# Designing a nanobody against the At1g61610 lectin domain

Our target was the bulb-type lectin domain of At1g61610, a putative G-type lectin S-receptor-like serine/threonine-protein kinase from Arabidopsis thaliana.

Target sequence: SNSFTRNHTIREGDSLISEDESFELGFFTPKNSTLRYVGIWYKNIEPQTVVWVANREKPLLDHKGALKIADDGNLVIVNGQNETIWSTNVEPESNNTVAVLFKTGDLVLCSDSDRRKWYWES

Starting nanobody, numbered sequentially along the chain: EVQLLESGGGEVQPGGSLRLSCAASGSTDPVIKMSWYRQAPGKQREWVSTILMNGSTHYAESVKGRFTISRDNAKNTLYLQMSSLRAEDTAVYYCARKTISPGPIPYTKRYWGQGTLVTVKP

The predicted pose of the binder on its target:
């Protein structure tokens, strides 16, 4: 799947894959670290080549994080205590939003009713 | 620090053609992708086209078959060839570039040009 809405949560072991299977979004730990991040990388390139990191400034300390769409329509990362550690922090016109991983390697938060209306991009 | 300068805008008749250019200077960080966006008066900025490092190109549905994105890496320049222009293509066109500082937690940054106005006469 390349997208998700408020009815879904992306957790450890889950991922988004772009339609052409060029890019993957998921949780990762960098080499020589125990910290956990949400990022986008080239799906079929070794070694793992990360092209974007969401929670760069505030890592997850364990594997209990989740990426989801909050009640206000923002894309957020929460930790195991349900504390928001990262947010797109935008004001969508409606909380009916969708997160889509495009073939360009961009994650986009847009209106579910009109996917041409972009509220945020990575 | 990257600086982007668009050129090539102007007035054209419906059905006409223009070629936009975007010259980049500054930073030696690797480029992930280069894109064109546009913003019509009173509307949100919208994505138009992207070219990835591997040369693959992607287009918004509204411009497919009419616009062609290309680049000249030796001149550090991005192009948008616009053909069969319509009144709805009237907008300020912005180029964008996304760079990456490599590492286990890469730092990515998106740069924007100042824009070039394209006016398609009614």

All the structures and binding effects that follow were predicted by computation, and none was measured.

## The faces toward target T104, D106 and V51

The first candidate carried three replacements in the binder: K to G at position 33, L to F at position 52 and H to F at position 58. Computed binding went down sharply. Binder K33, in CDR1, had made a salt bridge with target D106 and a hydrogen bond to the backbone of target T104, and glycine kept neither. Both new CDR2 rings still reached the target, so we might suspect the missing lysine, although it was never changed alone. The starting design remained the template, our best design so far.

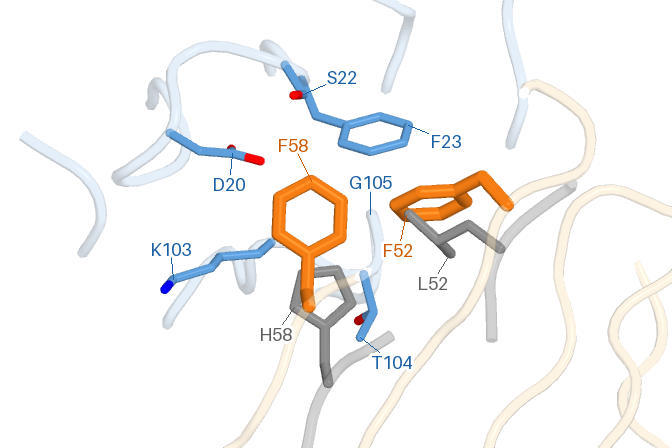
L to F at position 52 and H to F at position 58, with old side chains gray, new ones orange, and target residues including D20, F23, K103 and T104 blue. Throughout, dashed lines are the polar contacts of just the one model drawn; the text goes by what most predictions agree on, which may be fewer bonds.

Next came P to W at position 106 and R to Y at position 110, both in CDR3. The modelled interaction got weaker. Tryptophan kept proline's contacts with target V50 and V53 and added target F28, P30 and Y37. Tyrosine, however, lost arginine's salt bridges to target D106 and E121, and the binder shifted. The extra nonpolar contact may have been poor compensation for the lost charge pairing.

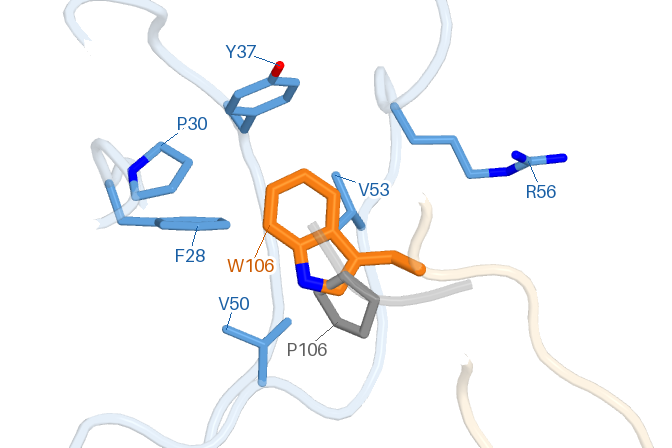
P to W at position 106, among target F28, P30, Y37, V50, V53 and R56.

K to I at position 98, tried alone, underperformed in silico. This CDR3 lysine had only grazed target W52, D106 and S122, and isoleucine made no lasting contact. Perhaps a positive charge near the acidic D106 helped even without a close pairing.

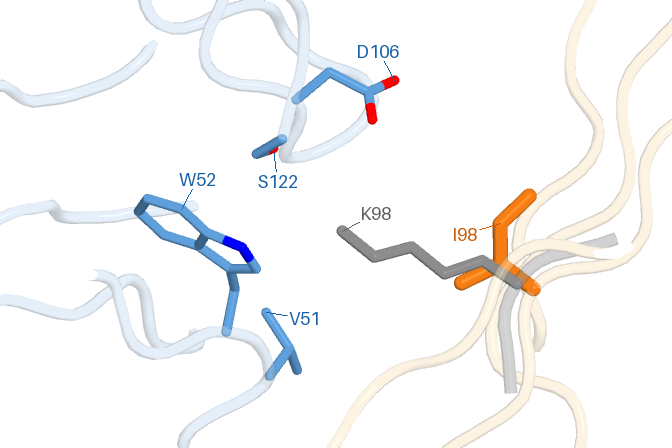
K to I at position 98, near target V51, W52, D106 and S122.

With T to Y at position 108, also in CDR3, computed binding fell. Threonine had just brushed target V51 and W52, whereas tyrosine hydrogen-bonded to W52 and lay against it and target S122. But binder R110 lost both salt bridges, and binder I105 left target V53. The larger ring apparently gained its contacts at its neighbours' expense.

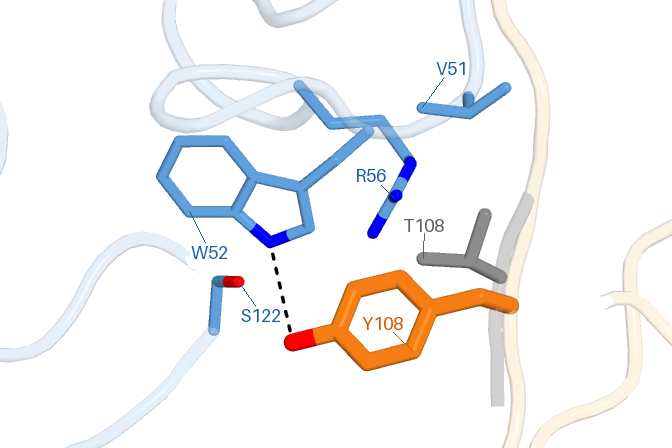
T to Y at position 108, with target V51, W52, R56 and S122.

Combining H to F at position 58 with I to T at position 100 gave a candidate that was inferior by the score. Phenylalanine touched target K103 and T104, as histidine had. In CDR3, the smaller, polar threonine gave up isoleucine's contact with target V51, and binder R110 again lost its salt bridges. Either loss could have contributed.

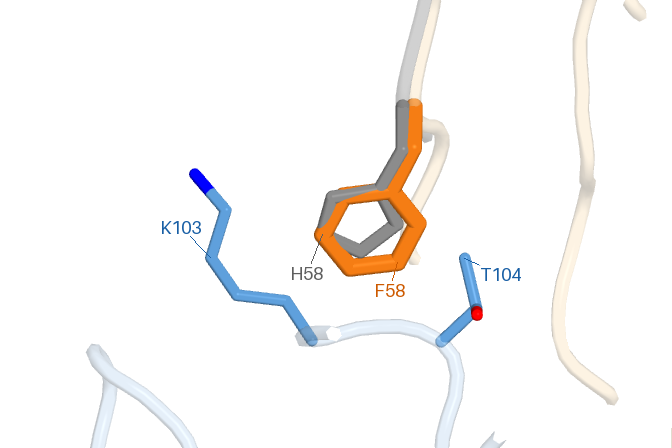
H to F at position 58, beside target K103 and T104.

Another candidate joined M to P at position 53, H to F at position 58 and Y to L at position 107. It outperformed the starting design in silico and became the template. The contacts did not explain why. Binder position 53, in CDR2, had no steady partner before or after, position 58 stayed against target K103 and T104, and position 107, in CDR3, stayed against target R56. The credit belonged to the three together.

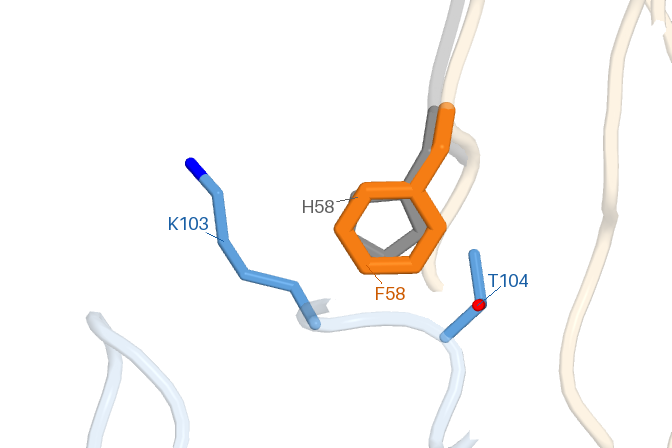
H to F at position 58, with target K103 and T104.

On that template, I to L at position 32 and M to D at position 34 made the modelled interaction stronger, and both CDR1 replacements were carried forward. Leucine settled against target V51, which isoleucine had scarcely reached, while binder L52 lost contact with target T104. Neither residue at position 34 engaged the target steadily. Leucine's different branching may have suited the valine, but an indirect effect of the aspartate was also possible.

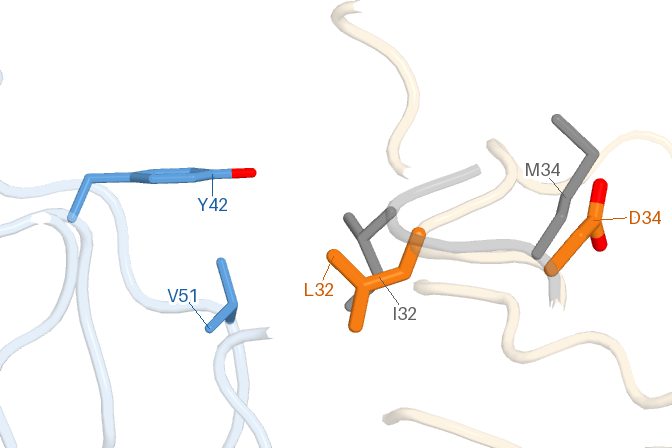
I to L at position 32 and M to D at position 34, with target Y42 and V51.

## The CDR3 loop beside target R56

Three adjacent residues then changed: I to Q at position 105, P to D at position 106 and L to Y at position 107. This was expected to be a far weaker binder. In the template, binder I105 lay against target P30, Y37, V53 and R56, and binder P106 against target V50 and V53. Both made backbone hydrogen bonds to R56, which binder L107 also touched. The candidate could not be placed reliably, so its contacts were unknown. Polar and charged groups plausibly suited this largely nonpolar patch poorly.

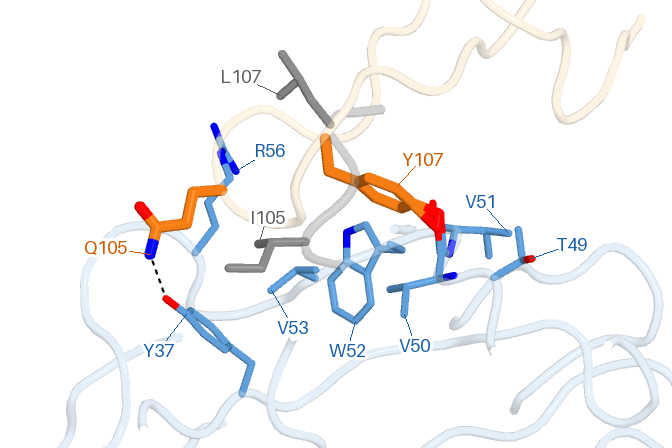
I to Q at position 105 and L to Y at position 107, with the old binder laid onto the new pose near target residues including Y37, V53 and R56.

I to M at position 105 left computed binding about level, and the template stood. Methionine, flexible and still hydrophobic, reached the same target residues as isoleucine and kept the backbone hydrogen bond to target R56, which probably explained the tolerance.

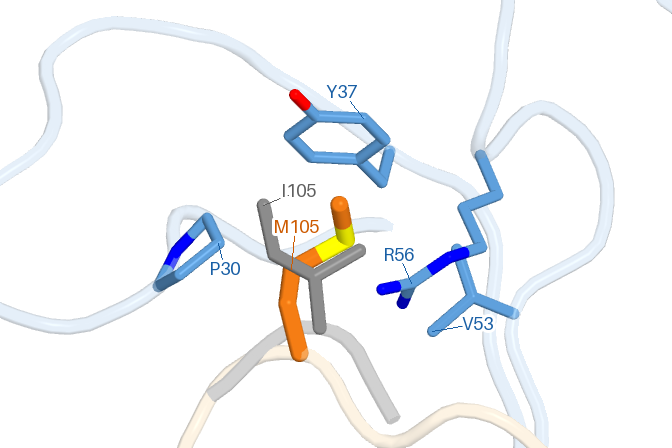
I to M at position 105, among target P30, Y37, V53 and R56.

F to Y at position 58, together with I to V at position 105, was roughly equal by the score and was not adopted. Tyrosine preserved the ring's contacts with target K103 and T104. Valine, one carbon smaller than isoleucine, retained all its partners. That patch seemed to accept some variety among modest hydrophobic side chains.

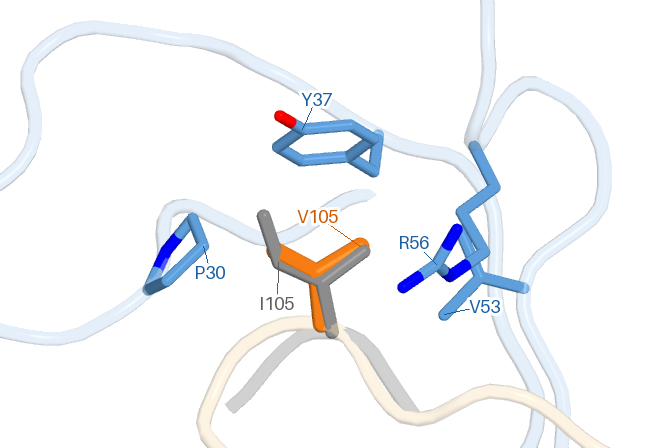
I to V at position 105, facing target P30, Y37, V53 and R56.

After S to A at position 56 and L to D at position 107, the modelled interaction was essentially unchanged, and neither was kept. Binder position 56, in CDR2, had no steady contact in either form. Aspartate stayed against target R56 and added a salt bridge to it, while binder T108 lost contact with target W52. Salt bridges often earn little when both charges must give up water to pair.

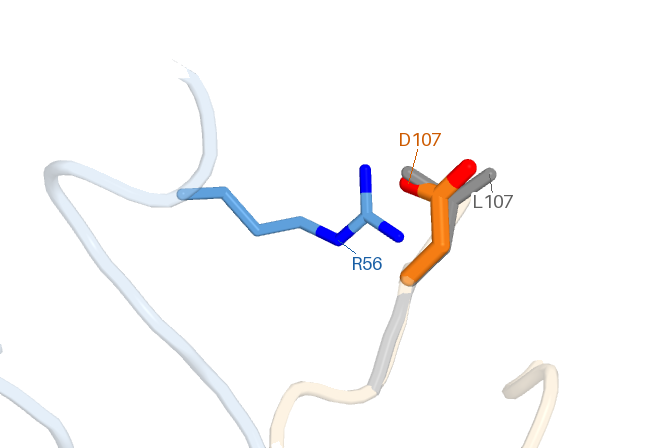
L to D at position 107, beside target R56.

## Around target D106 and T104

L to G at position 32 came with K to Y at position 98, and the pair underperformed badly in silico. Glycine traded leucine's contact with target V51 for a backbone hydrogen bond to target Y42. In this template, binder K98 formed a salt bridge with target D106 and a hydrogen bond to the backbone of target S122; tyrosine offered only a hydrogen bond to D106. The result fitted the earlier hint that charge mattered at position 98, although losing the leucine may also have hurt.

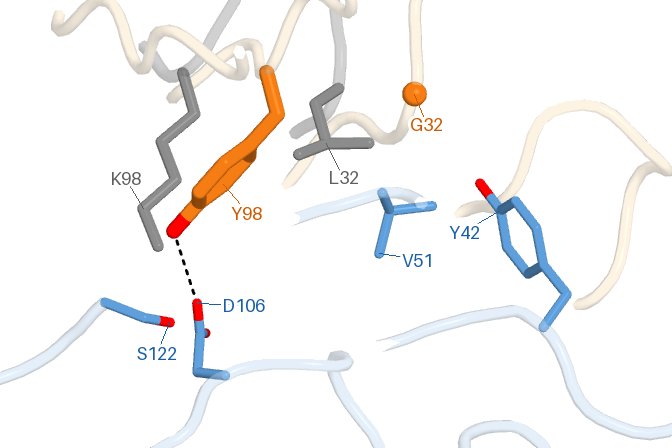
K to Y at position 98 and L to G at position 32, with target Y42, V51, D106 and S122.

With T to A at position 50, in CDR2, computed binding went up slightly, and this candidate became the template. Threonine had rested against target T104, which alanine hardly reached. Meanwhile, binder L52 regained its contact with T104, and binder K33 lost its hydrogen bond to that residue's backbone. The smaller side chain may have let the leucine settle closer, for a small net benefit.

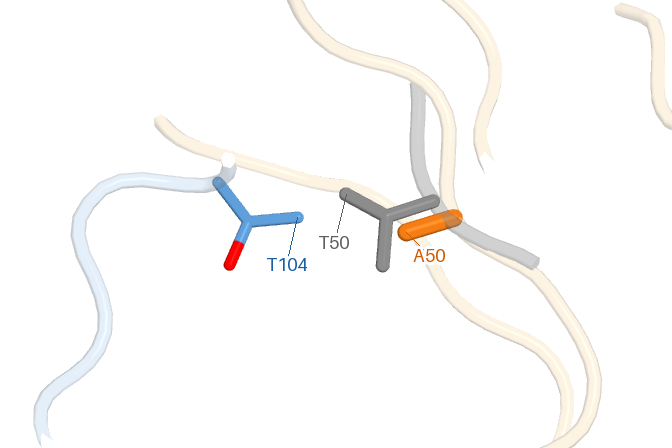
T to A at position 50, next to target T104.

## CDR3 along target P30, V51 and R56

L to D at position 107, now on its own, made no appreciable difference by the score, so leucine stayed. Aspartate lay against target R56 as leucine had, this time without a salt bridge. In neither candidate had an opposite charge beside that arginine brought a predicted gain.

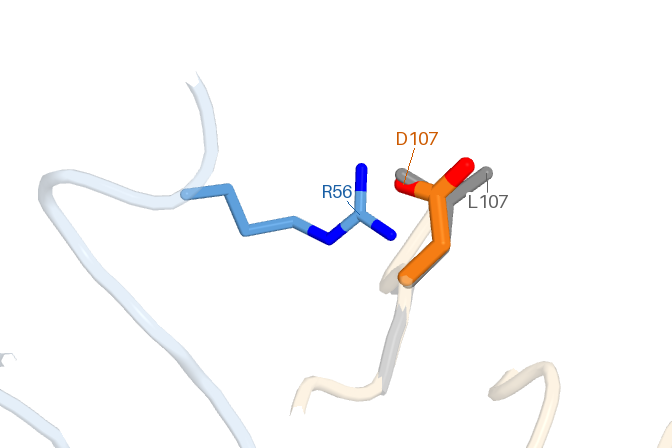
L to D at position 107, with target R56.

I to W at position 105, paired with P to I at position 106, made the modelled interaction much weaker. The original residues had covered the patch around target V53 and bonded to target R56 through their backbone. No dependable placement emerged for the new ones, so we could only infer that tryptophan's bulk, the loss of proline's rigidity, or both had disturbed the loop.

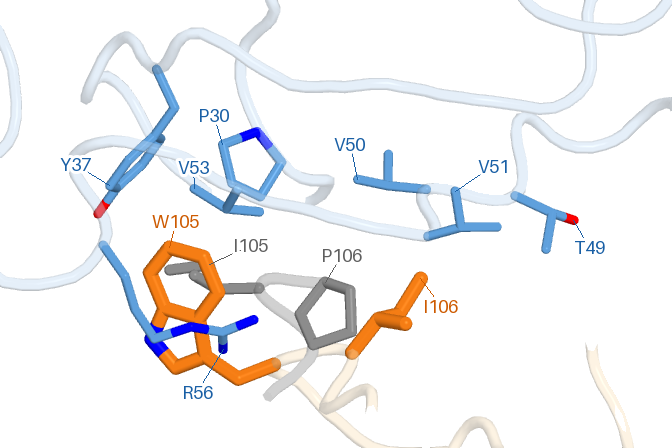
I to W at position 105 and P to I at position 106, near target residues including P30, Y37, V50, V53 and R56.

A candidate with I to E at position 105, L to W at position 107 and R to H at position 110 was expected to be a weaker binder. Glutamate hydrogen-bonded to target Y37 but lost isoleucine's packing with target V53 and R56. Tryptophan, like leucine, leaned on R56. Histidine kept the hydrogen bond to the backbone of target S122 but, being shorter and mostly neutral, lacked arginine's salt bridges to target D106 and E121. Positions 105 and 110 were both reasonable suspects.

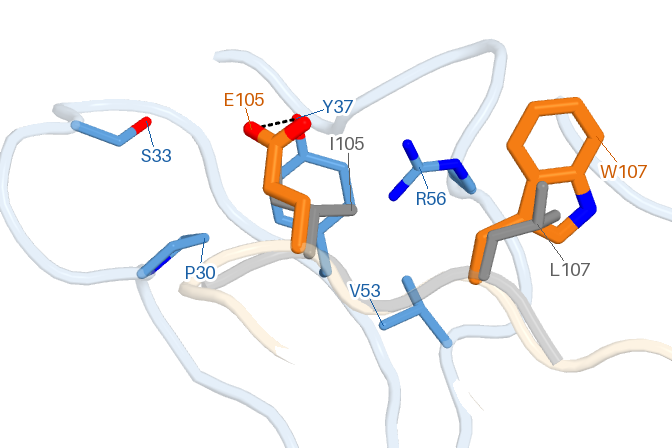
I to E at position 105 and L to W at position 107, with target P30, S33, Y37, V53 and R56.

Computed binding held about steady with I to Y at position 100, and the template was retained. Tyrosine maintained the contact with target V51 and extended to target T49. There seemed to be room for a ring here, but no clear reward for it.

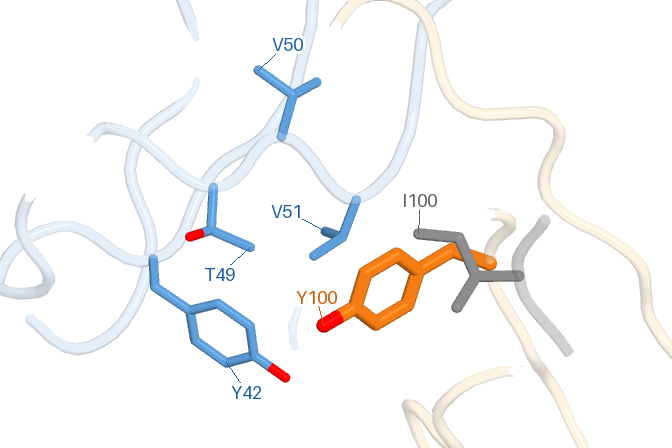
I to Y at position 100, near target Y42, T49, V50 and V51.

I to W at position 105, by itself, was far inferior by the score. Tryptophan kept all of isoleucine's partners and even reached target F28, but binder P106 came away from target V53, and binder T108 from target W52. Since methionine and valine had been tolerated, the likeliest reading was that the bulky ring displaced the surrounding loop.

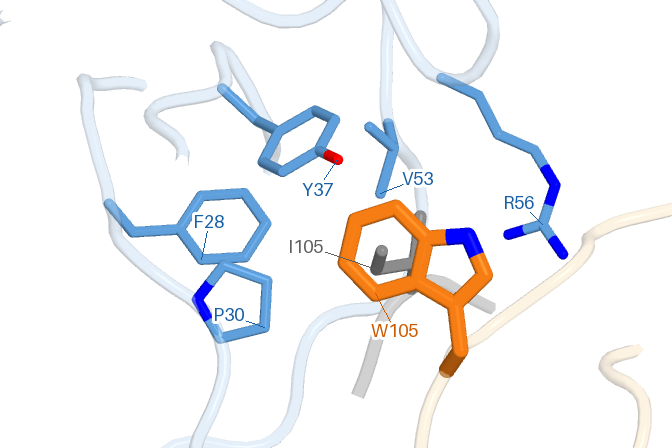
I to W at position 105, among target F28, P30, Y37, V53 and R56.

## The whole interface

The best design overall was the template that took alanine at position 50, having already acquired L32, D34, P53, F58 and L107. It was expected to be a far stronger binder than the starting nanobody, and its interface was predicted with confidence.

Final sequence: EVQLLESGGGEVQPGGSLRLSCAASGSTDPVLKDSWYRQAPGKQREWVSAILPNGSTFYAESVKGRFTISRDNAKNTLYLQMSSLRAEDTAVYYCARKTISPGPIPLTKRYWGQGTLVTVKP

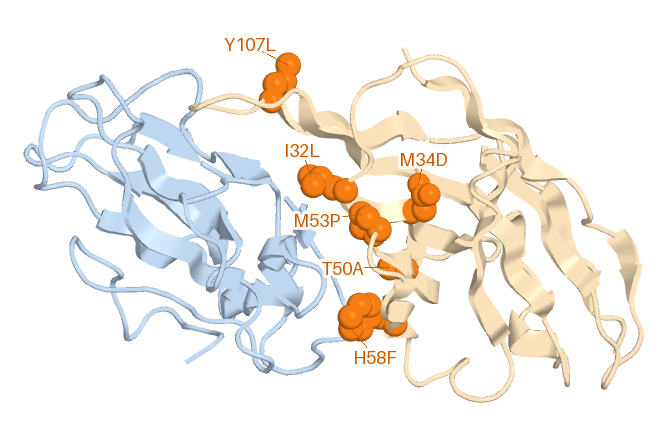
The final complex, with the target pale blue, the binder pale orange and the side chains that differ from the start as orange spheres.

So what did this target want from a binder? The predictions favored positive charge facing its acidic residues: binder K33 and K98 at target D106, and binder R110 at target D106 and E121. Every candidate that removed one of these charges underperformed, although only position 98 was tested alone.

They also favored a close nonpolar fit, with a modest hydrophobic residue at binder position 105 (isoleucine, methionine or valine) and proline retained at 106. Against target V51, they favored designs with leucine at binder position 32 and isoleucine or tyrosine at 100. Around target K103 and T104, the preferred binder had L52, phenylalanine or tyrosine at 58 and, by a slight margin, alanine at 50. Position 107 accepted leucine or aspartate. In the binder's framework, Y37 met target E121, and Q44 and W47 met target W118, but none of those positions was varied.

The things to avoid, by these predictions, were tryptophan at binder position 105, tyrosine at 108, and combinations that put polar side chains at 105 and 106 or stripped away the positive charges. Added contact at one position was a poor bargain when it cost the neighbouring residues theirs.